The binder covers a largely helical patch on an M35 family metallo-endopeptidase, where leucine, alanine and valine side chains lie among charged neighbours. It is a 66-residue minibinder that meets this surface mainly through its second helix.

Target sequence: MLRLASLCVLLLYAGLPAAANERYAGCNAEQTKIIDEALATAKDLTLKAAVAVGDTPDYQRWFGSYSDANAERVRASLKSVVTALRGGAVTAQCDRVSQRGCNAGEYAWVFANQPYLMHLCPAFFTLPPLTALRPGDRRSDNGTLEGTIVHEVSHFLHVADTEDHCYSRTECARMAQRDARRAIENADSYQYFTEDVTYFARQPTGDKPPAAMRSDR

Starting binder: MDPESKRAYHRLNASYYRQIARLAALKAKYAGNGPLARRLHERIMIVMEELLEAQIELRRRAKAAQ

Each step makes one substitution in the template, the best design so far. All structures and binding outcomes here are computed, not measured.

## Step 1: M48Y

Binder M48, in helix 2, rests against target L47 and V51. Is predicted binding lower or higher after M48Y?

Result: Much higher, and this variant becomes the template. Tyrosine keeps both contacts and adds target K48, while binder Y9 and L52 lose touch with target R75. The broad ring probably covers the nonpolar patch and the lysine's hydrocarbon stem more fully.

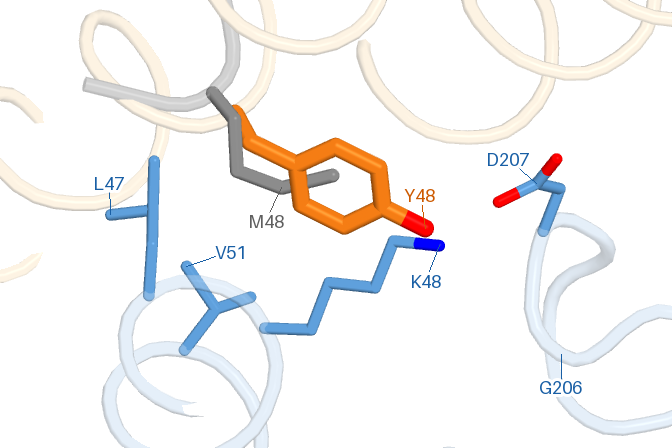
M48Y, with the old side chain gray, the new one orange, and target L47, K48, V51, G206 and D207 blue. The close-ups each come from a single predicted structure, whose polar contacts are dashed; the discussion ignores those that don't recur across predictions.

## Step 2: M45E

One turn earlier, binder M45 lies against target D44, L47 and K48. Does M45E compromise modelled recognition of the target?

Result: Yes, severely, so M45 stays. The binder shifts, and glutamate forms a salt bridge with target K43 but sits close to target D44. Repulsion and lost packing likely outweigh the new ion pair.

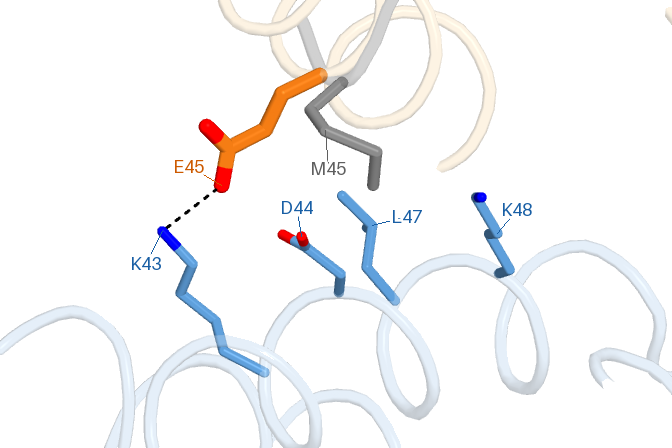
M45E with target K43, D44, L47 and K48.

## Step 3: A54V

Binder A54, in helix 2, makes no consistent target contact. Can A54V be expected to benefit engagement of the target?

Result: No, it is strongly detrimental in the prediction and is dropped. The variant cannot be placed reliably, so contacts offer no explanation. Perhaps the branched valine disturbs the binder's own helical packing.

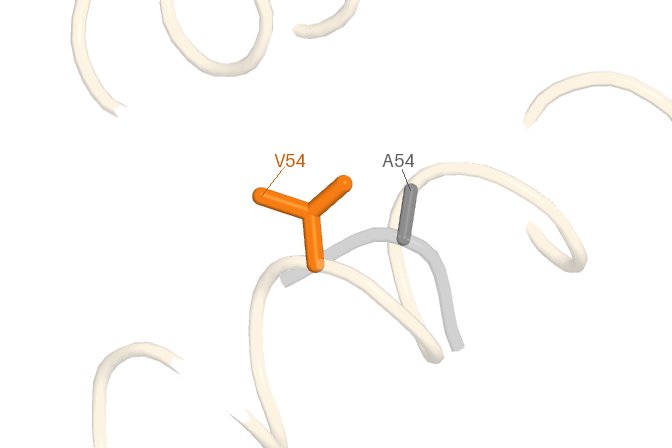
A54V laid onto the template's pose, with no target residue close enough to draw.

## Step 4: I20K

In helix 1, binder I20 leans on target D207. Is computed binding lower or higher after I20K?

Result: Much lower, and I20 stays. No dependable binding arrangement emerges. Although lysine could in principle pair with aspartate, the hydrophobic isoleucine may be needed to support the fold or the interface.

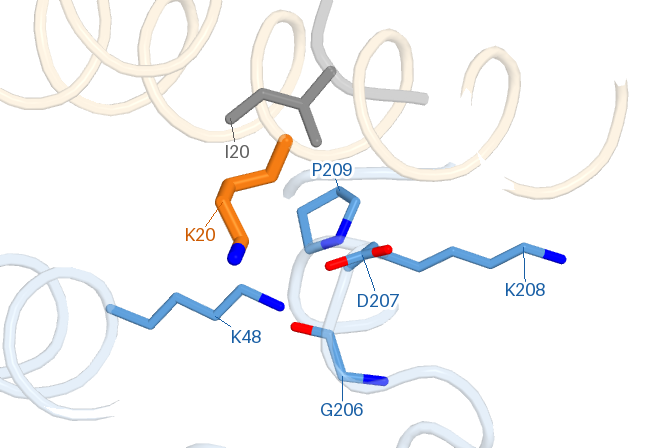
I20K laid onto the template's pose, with target K48 and G206 through P209.

## Step 5: Y17K

Binder Y17, also in helix 1, touches target P209 and M213. Does Y17K compromise predicted recognition?

Result: No, recognition is essentially unaffected, and the template is unchanged. Lysine finds no lasting partner, and the shifted pose brings binder L52 against target R75. The ring's contacts appear dispensable.

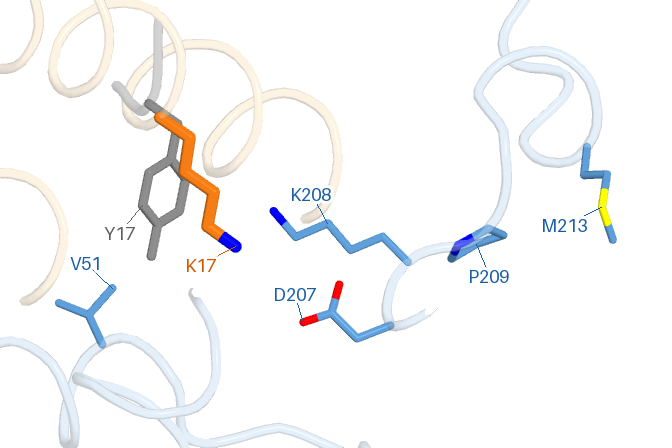
Y17K with target V51, D207, K208, P209 and M213.

## Step 6: A24E

Further along helix 1, binder A24 only grazes target D207. Can A24E be regarded as beneficial for modelled engagement?

Result: Yes, it is beneficial, and it joins the template. The binder shifts, and glutamate rests against target P204. No salt bridge appears, so the gain may come from the longer side chain's reach.

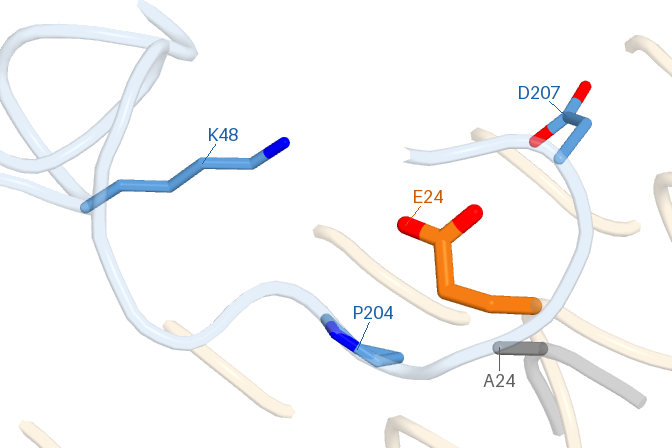
A24E with target K48, P204 and D207.

## Step 7: Q55V

Binder Q55, in helix 2, lies against target V51 and hydrogen-bonds to its backbone. Does predicted binding fall or rise with Q55V?

Result: Neither; it is essentially the same, and Q55 stays. Valine touches target R75 instead, and in the shifted pose binder L52 gains target R75 and K79. Binder R59 trades target E72 and R75 for a hydrogen bond to target Y66. These gains and losses may balance.

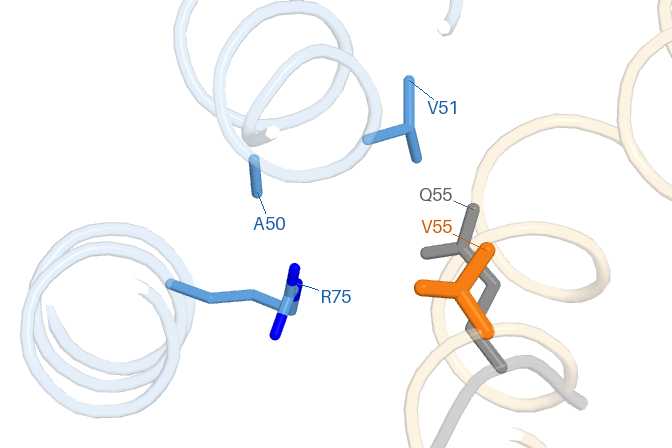
Q55V with target A50, V51 and R75.

## Step 8: I46E

Binder I46 sits in helix 2 without a regular partner on the target. Is I46E predicted to compromise recognition?

Result: No, recognition improves, and the substitution is carried forward. Glutamate has no regular partner either, so contacts do not explain the gain. A charged side chain may simply suit this position better than a greasy one.

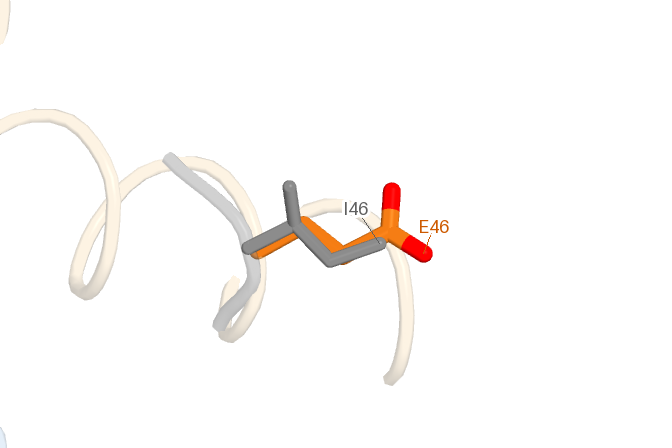
I46E, with no target residue near enough to show.

## Step 9: Y48L

Binder Y48 spans target L47, K48 and V51. Can Y48L be counted as a benefit to computed engagement?

Result: No, it is highly detrimental, so tyrosine stays. Leucine keeps target L47 and K48 but misses V51, and binder M45 loses target L47. Since methionine also ranks far below tyrosine, this site seems to favor a large, flat side chain over one that is merely hydrophobic.

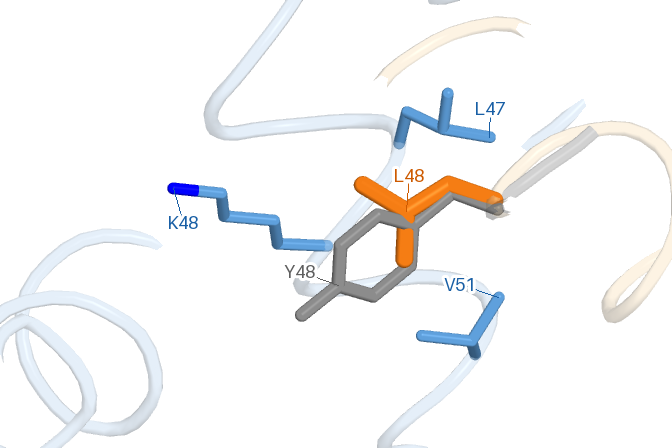
Y48L with target L47, K48 and V51.

## Step 10: E49K

Binder E49, in helix 2, touches target L47 and forms a salt bridge with target R86. Is modelled binding lower or higher after E49K?

Result: Lower, and the template stands. The salt bridge disappears and lysine only brushes target L47, though binder Y17 gains target P210. Poorer packing and a positive charge near the arginine probably account for the loss.

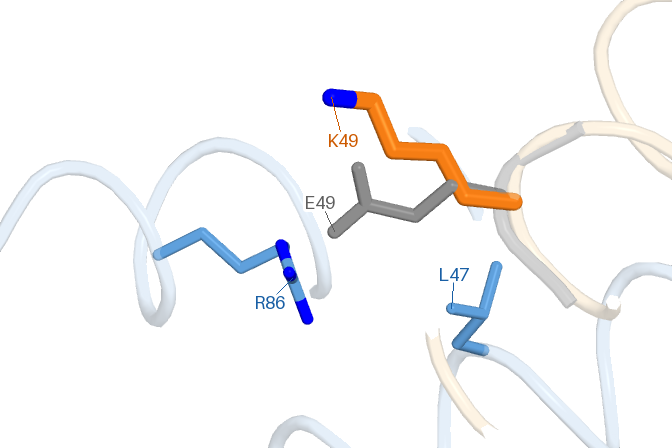
E49K with target L47 and R86.

## Step 11: L52V

Binder L52, in helix 2, nestles among target L47, A50 and V51. Does L52V compromise predicted recognition?

Result: Yes, badly, so L52 is retained. Valine reaches only target V51. Being shorter, it probably leaves a gap over the hydrophobic patch, and its branching next to the backbone is also less suited to a helix.

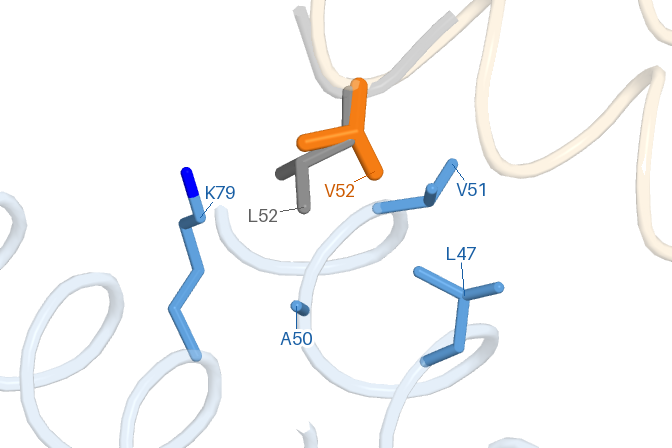
L52V with target L47, A50, V51 and K79.

## Step 12: Y17F

In the current template, binder Y17 rests on target P209. Is Y17F, which removes the hydroxyl, expected to benefit engagement?

Result: No, it is inconsequential in the model, and Y17 stays. The pose moves and phenylalanine meets target V51. With lysine also tolerated, this position seems to have little preference.

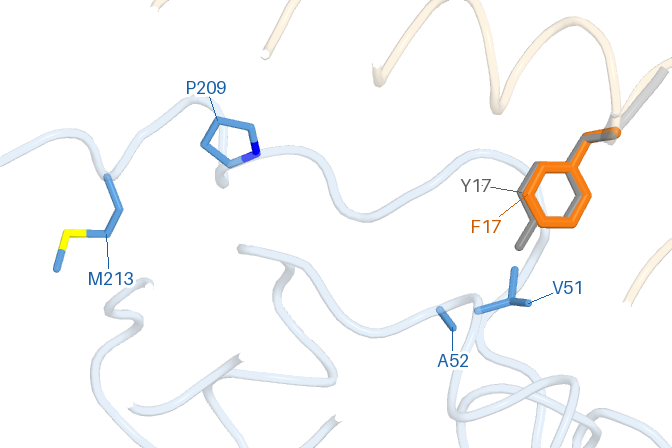
Y17F with target V51, A52, P209 and M213.

## Step 13: G34P

Binder G34, near the start of helix 2, has no persistent target contact. Is computed binding weaker or stronger after G34P?

Result: Neither; it is about the same, and the template stands. The pose shifts, but proline also stays off the target. Proline often fits a helix's first turn, which may explain the tolerance.

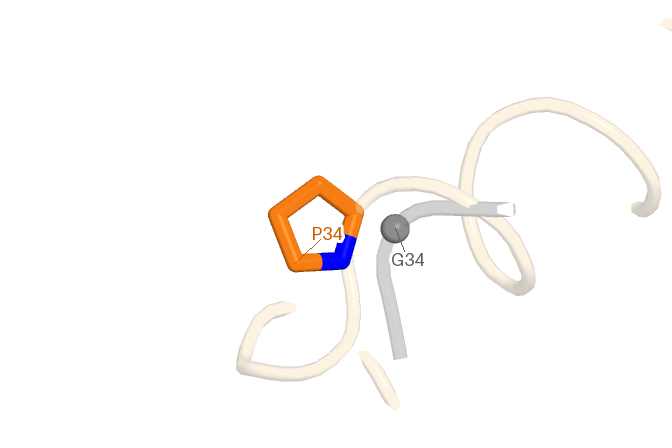
G34P, with no target residue within drawing range.

## Step 14: K6D

Early in helix 1, binder K6 has no settled partner on the target. Does the charge reversal K6D compromise modelled recognition?

Result: No, recognition is practically unaffected, and K6 stays. Aspartate finds no partner either, suggesting that charge here matters little to the interface.

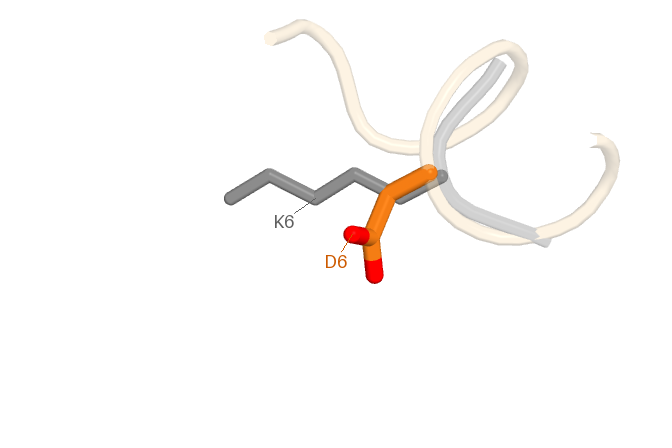
K6D, with no target residue close enough to appear.

## Step 15: Q55W

Binder Q55 holds target V51 through packing and a backbone hydrogen bond. Can Q55W be regarded as beneficial for predicted engagement?

Result: No, it is very detrimental and is set aside. Tryptophan lies on target R75 and the binder shifts. Despite new contacts, including a salt bridge from binder K63 to target E72, binder E49 loses target L47 and binder L52 loses target V51. Valine gives up the same hydrogen bond harmlessly, so bulk that displaces the helix is the likelier cause.

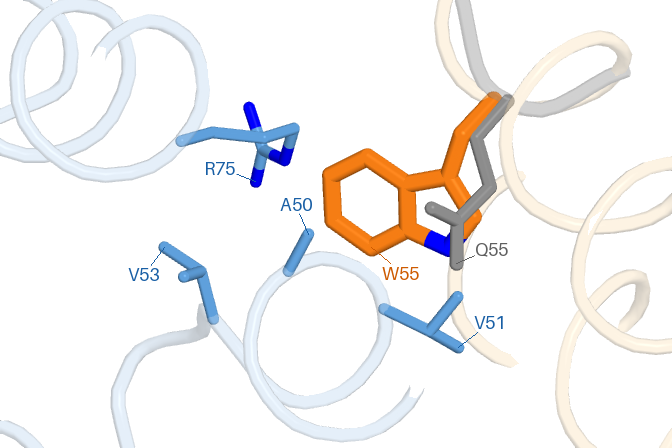
Q55W with target A50, V51, V53 and R75.

## Step 16: R59P

Late in helix 2, binder R59 forms a salt bridge with target E72 while pressing against the like-charged target R75. Is predicted binding lower or higher after R59P?

Result: Neither; it is essentially unchanged, and R59 stays. Proline makes no lasting contact, but target R75 gains hydrogen bonds from binder Y9 and Q55, plus packing from binder L52. These contacts and reduced repulsion may offset the lost salt bridge and any helix strain.

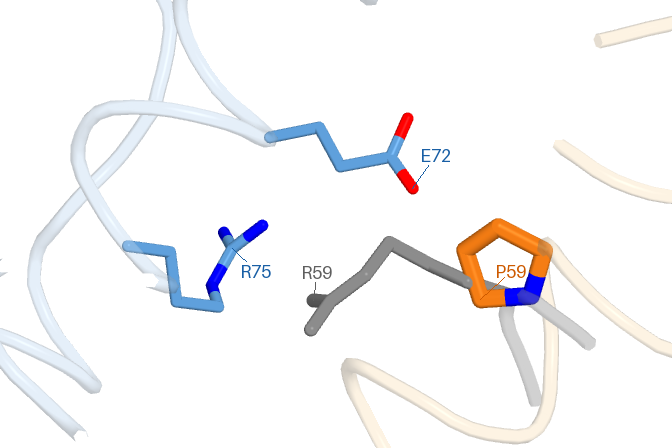
R59P with target E72 and R75.

## Step 17: E49W

Binder E49 still touches target L47 and pairs with the charge of target R86. Does E49W compromise computed recognition?

Result: No, recognition improves, and W49 enters the template. The pose adjusts, and tryptophan lies against both target residues. Covering the leucine and the arginine's long side chain is apparently worth more than the original salt bridge.

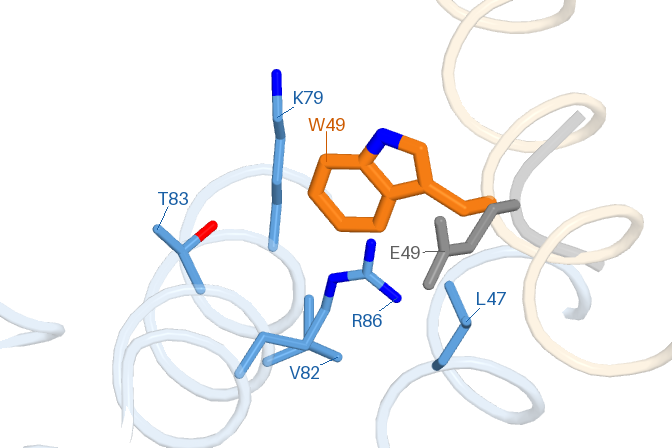
E49W with target L47, K79, V82, T83 and R86.

## Step 18: W49M

Binder W49 now covers target L47 and R86. Can W49M be expected to benefit engagement?

Result: No, the predicted effect is negligible, so W49 stays. Methionine keeps both contacts, although binder L52 loses target K79 as the pose shifts. Nonpolar reach seems to matter here more than an aromatic ring.

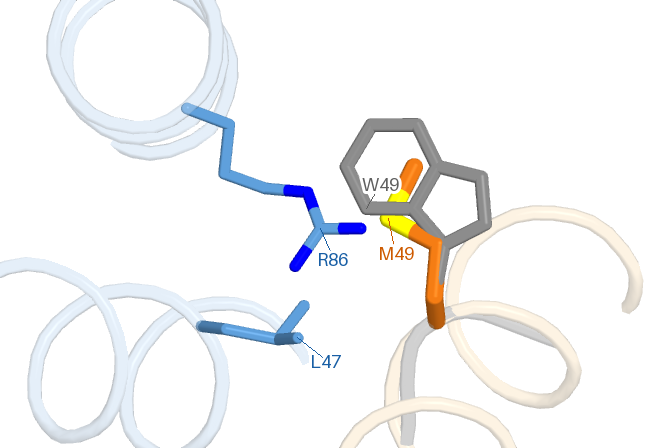
W49M with target L47 and R86, the old binder laid onto the new pose.

## What this target wants from a binder

The best design in the series carries A24E+I46E+M48Y+E49W. It ranks far above the start in predicted binding, and its interface is modelled with confidence.

Final binder: MDPESKRAYHRLNASYYRQIARLEALKAKYAGNGPLARRLHERIMEVYWELLEAQIELRRRAKAAQ

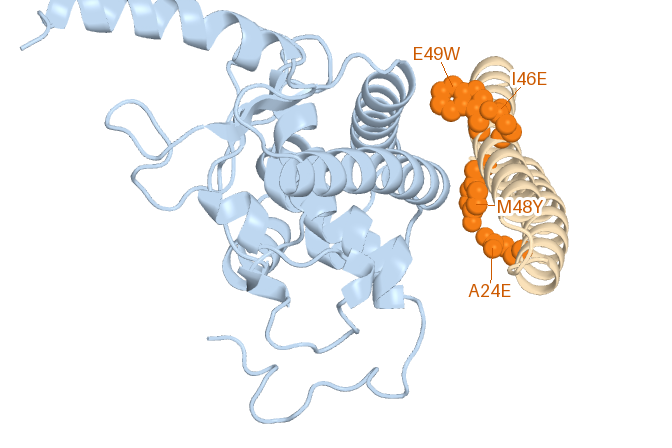
The whole final complex, with the target pale blue, the binder pale orange and side chains that differ from the start as orange spheres.

The predictions favor a helix that lays a broad nonpolar face over target L47, A50 and V51. On the binder, that means methionine at 45, a tyrosine ring at 48, tryptophan or methionine at 49 and leucine at 52. Binder L51 and I56 extend this face to target V51 and K79, though neither is varied here.

Polar contacts surround that core. In the final model, binder H41 hydrogen-bonds to target D44, and binder E46, E53 and R59 form salt bridges with target R86, K79 and E72, respectively. Glutamate is favored at binder positions 24 and 46, although the gain at 46 appears before its salt bridge does. Binder positions 6, 17, 34 and 59 tolerate the substitutions tried, and 55 accepts glutamine or valine.

The predictions argue against shortening binder residues 48 or 52, placing a negative charge at 45 or a positive one at 49, and crowding 55 with tryptophan. They also favor keeping binder I20 and A54, possibly because these support the fold that presents the nonpolar face to the target.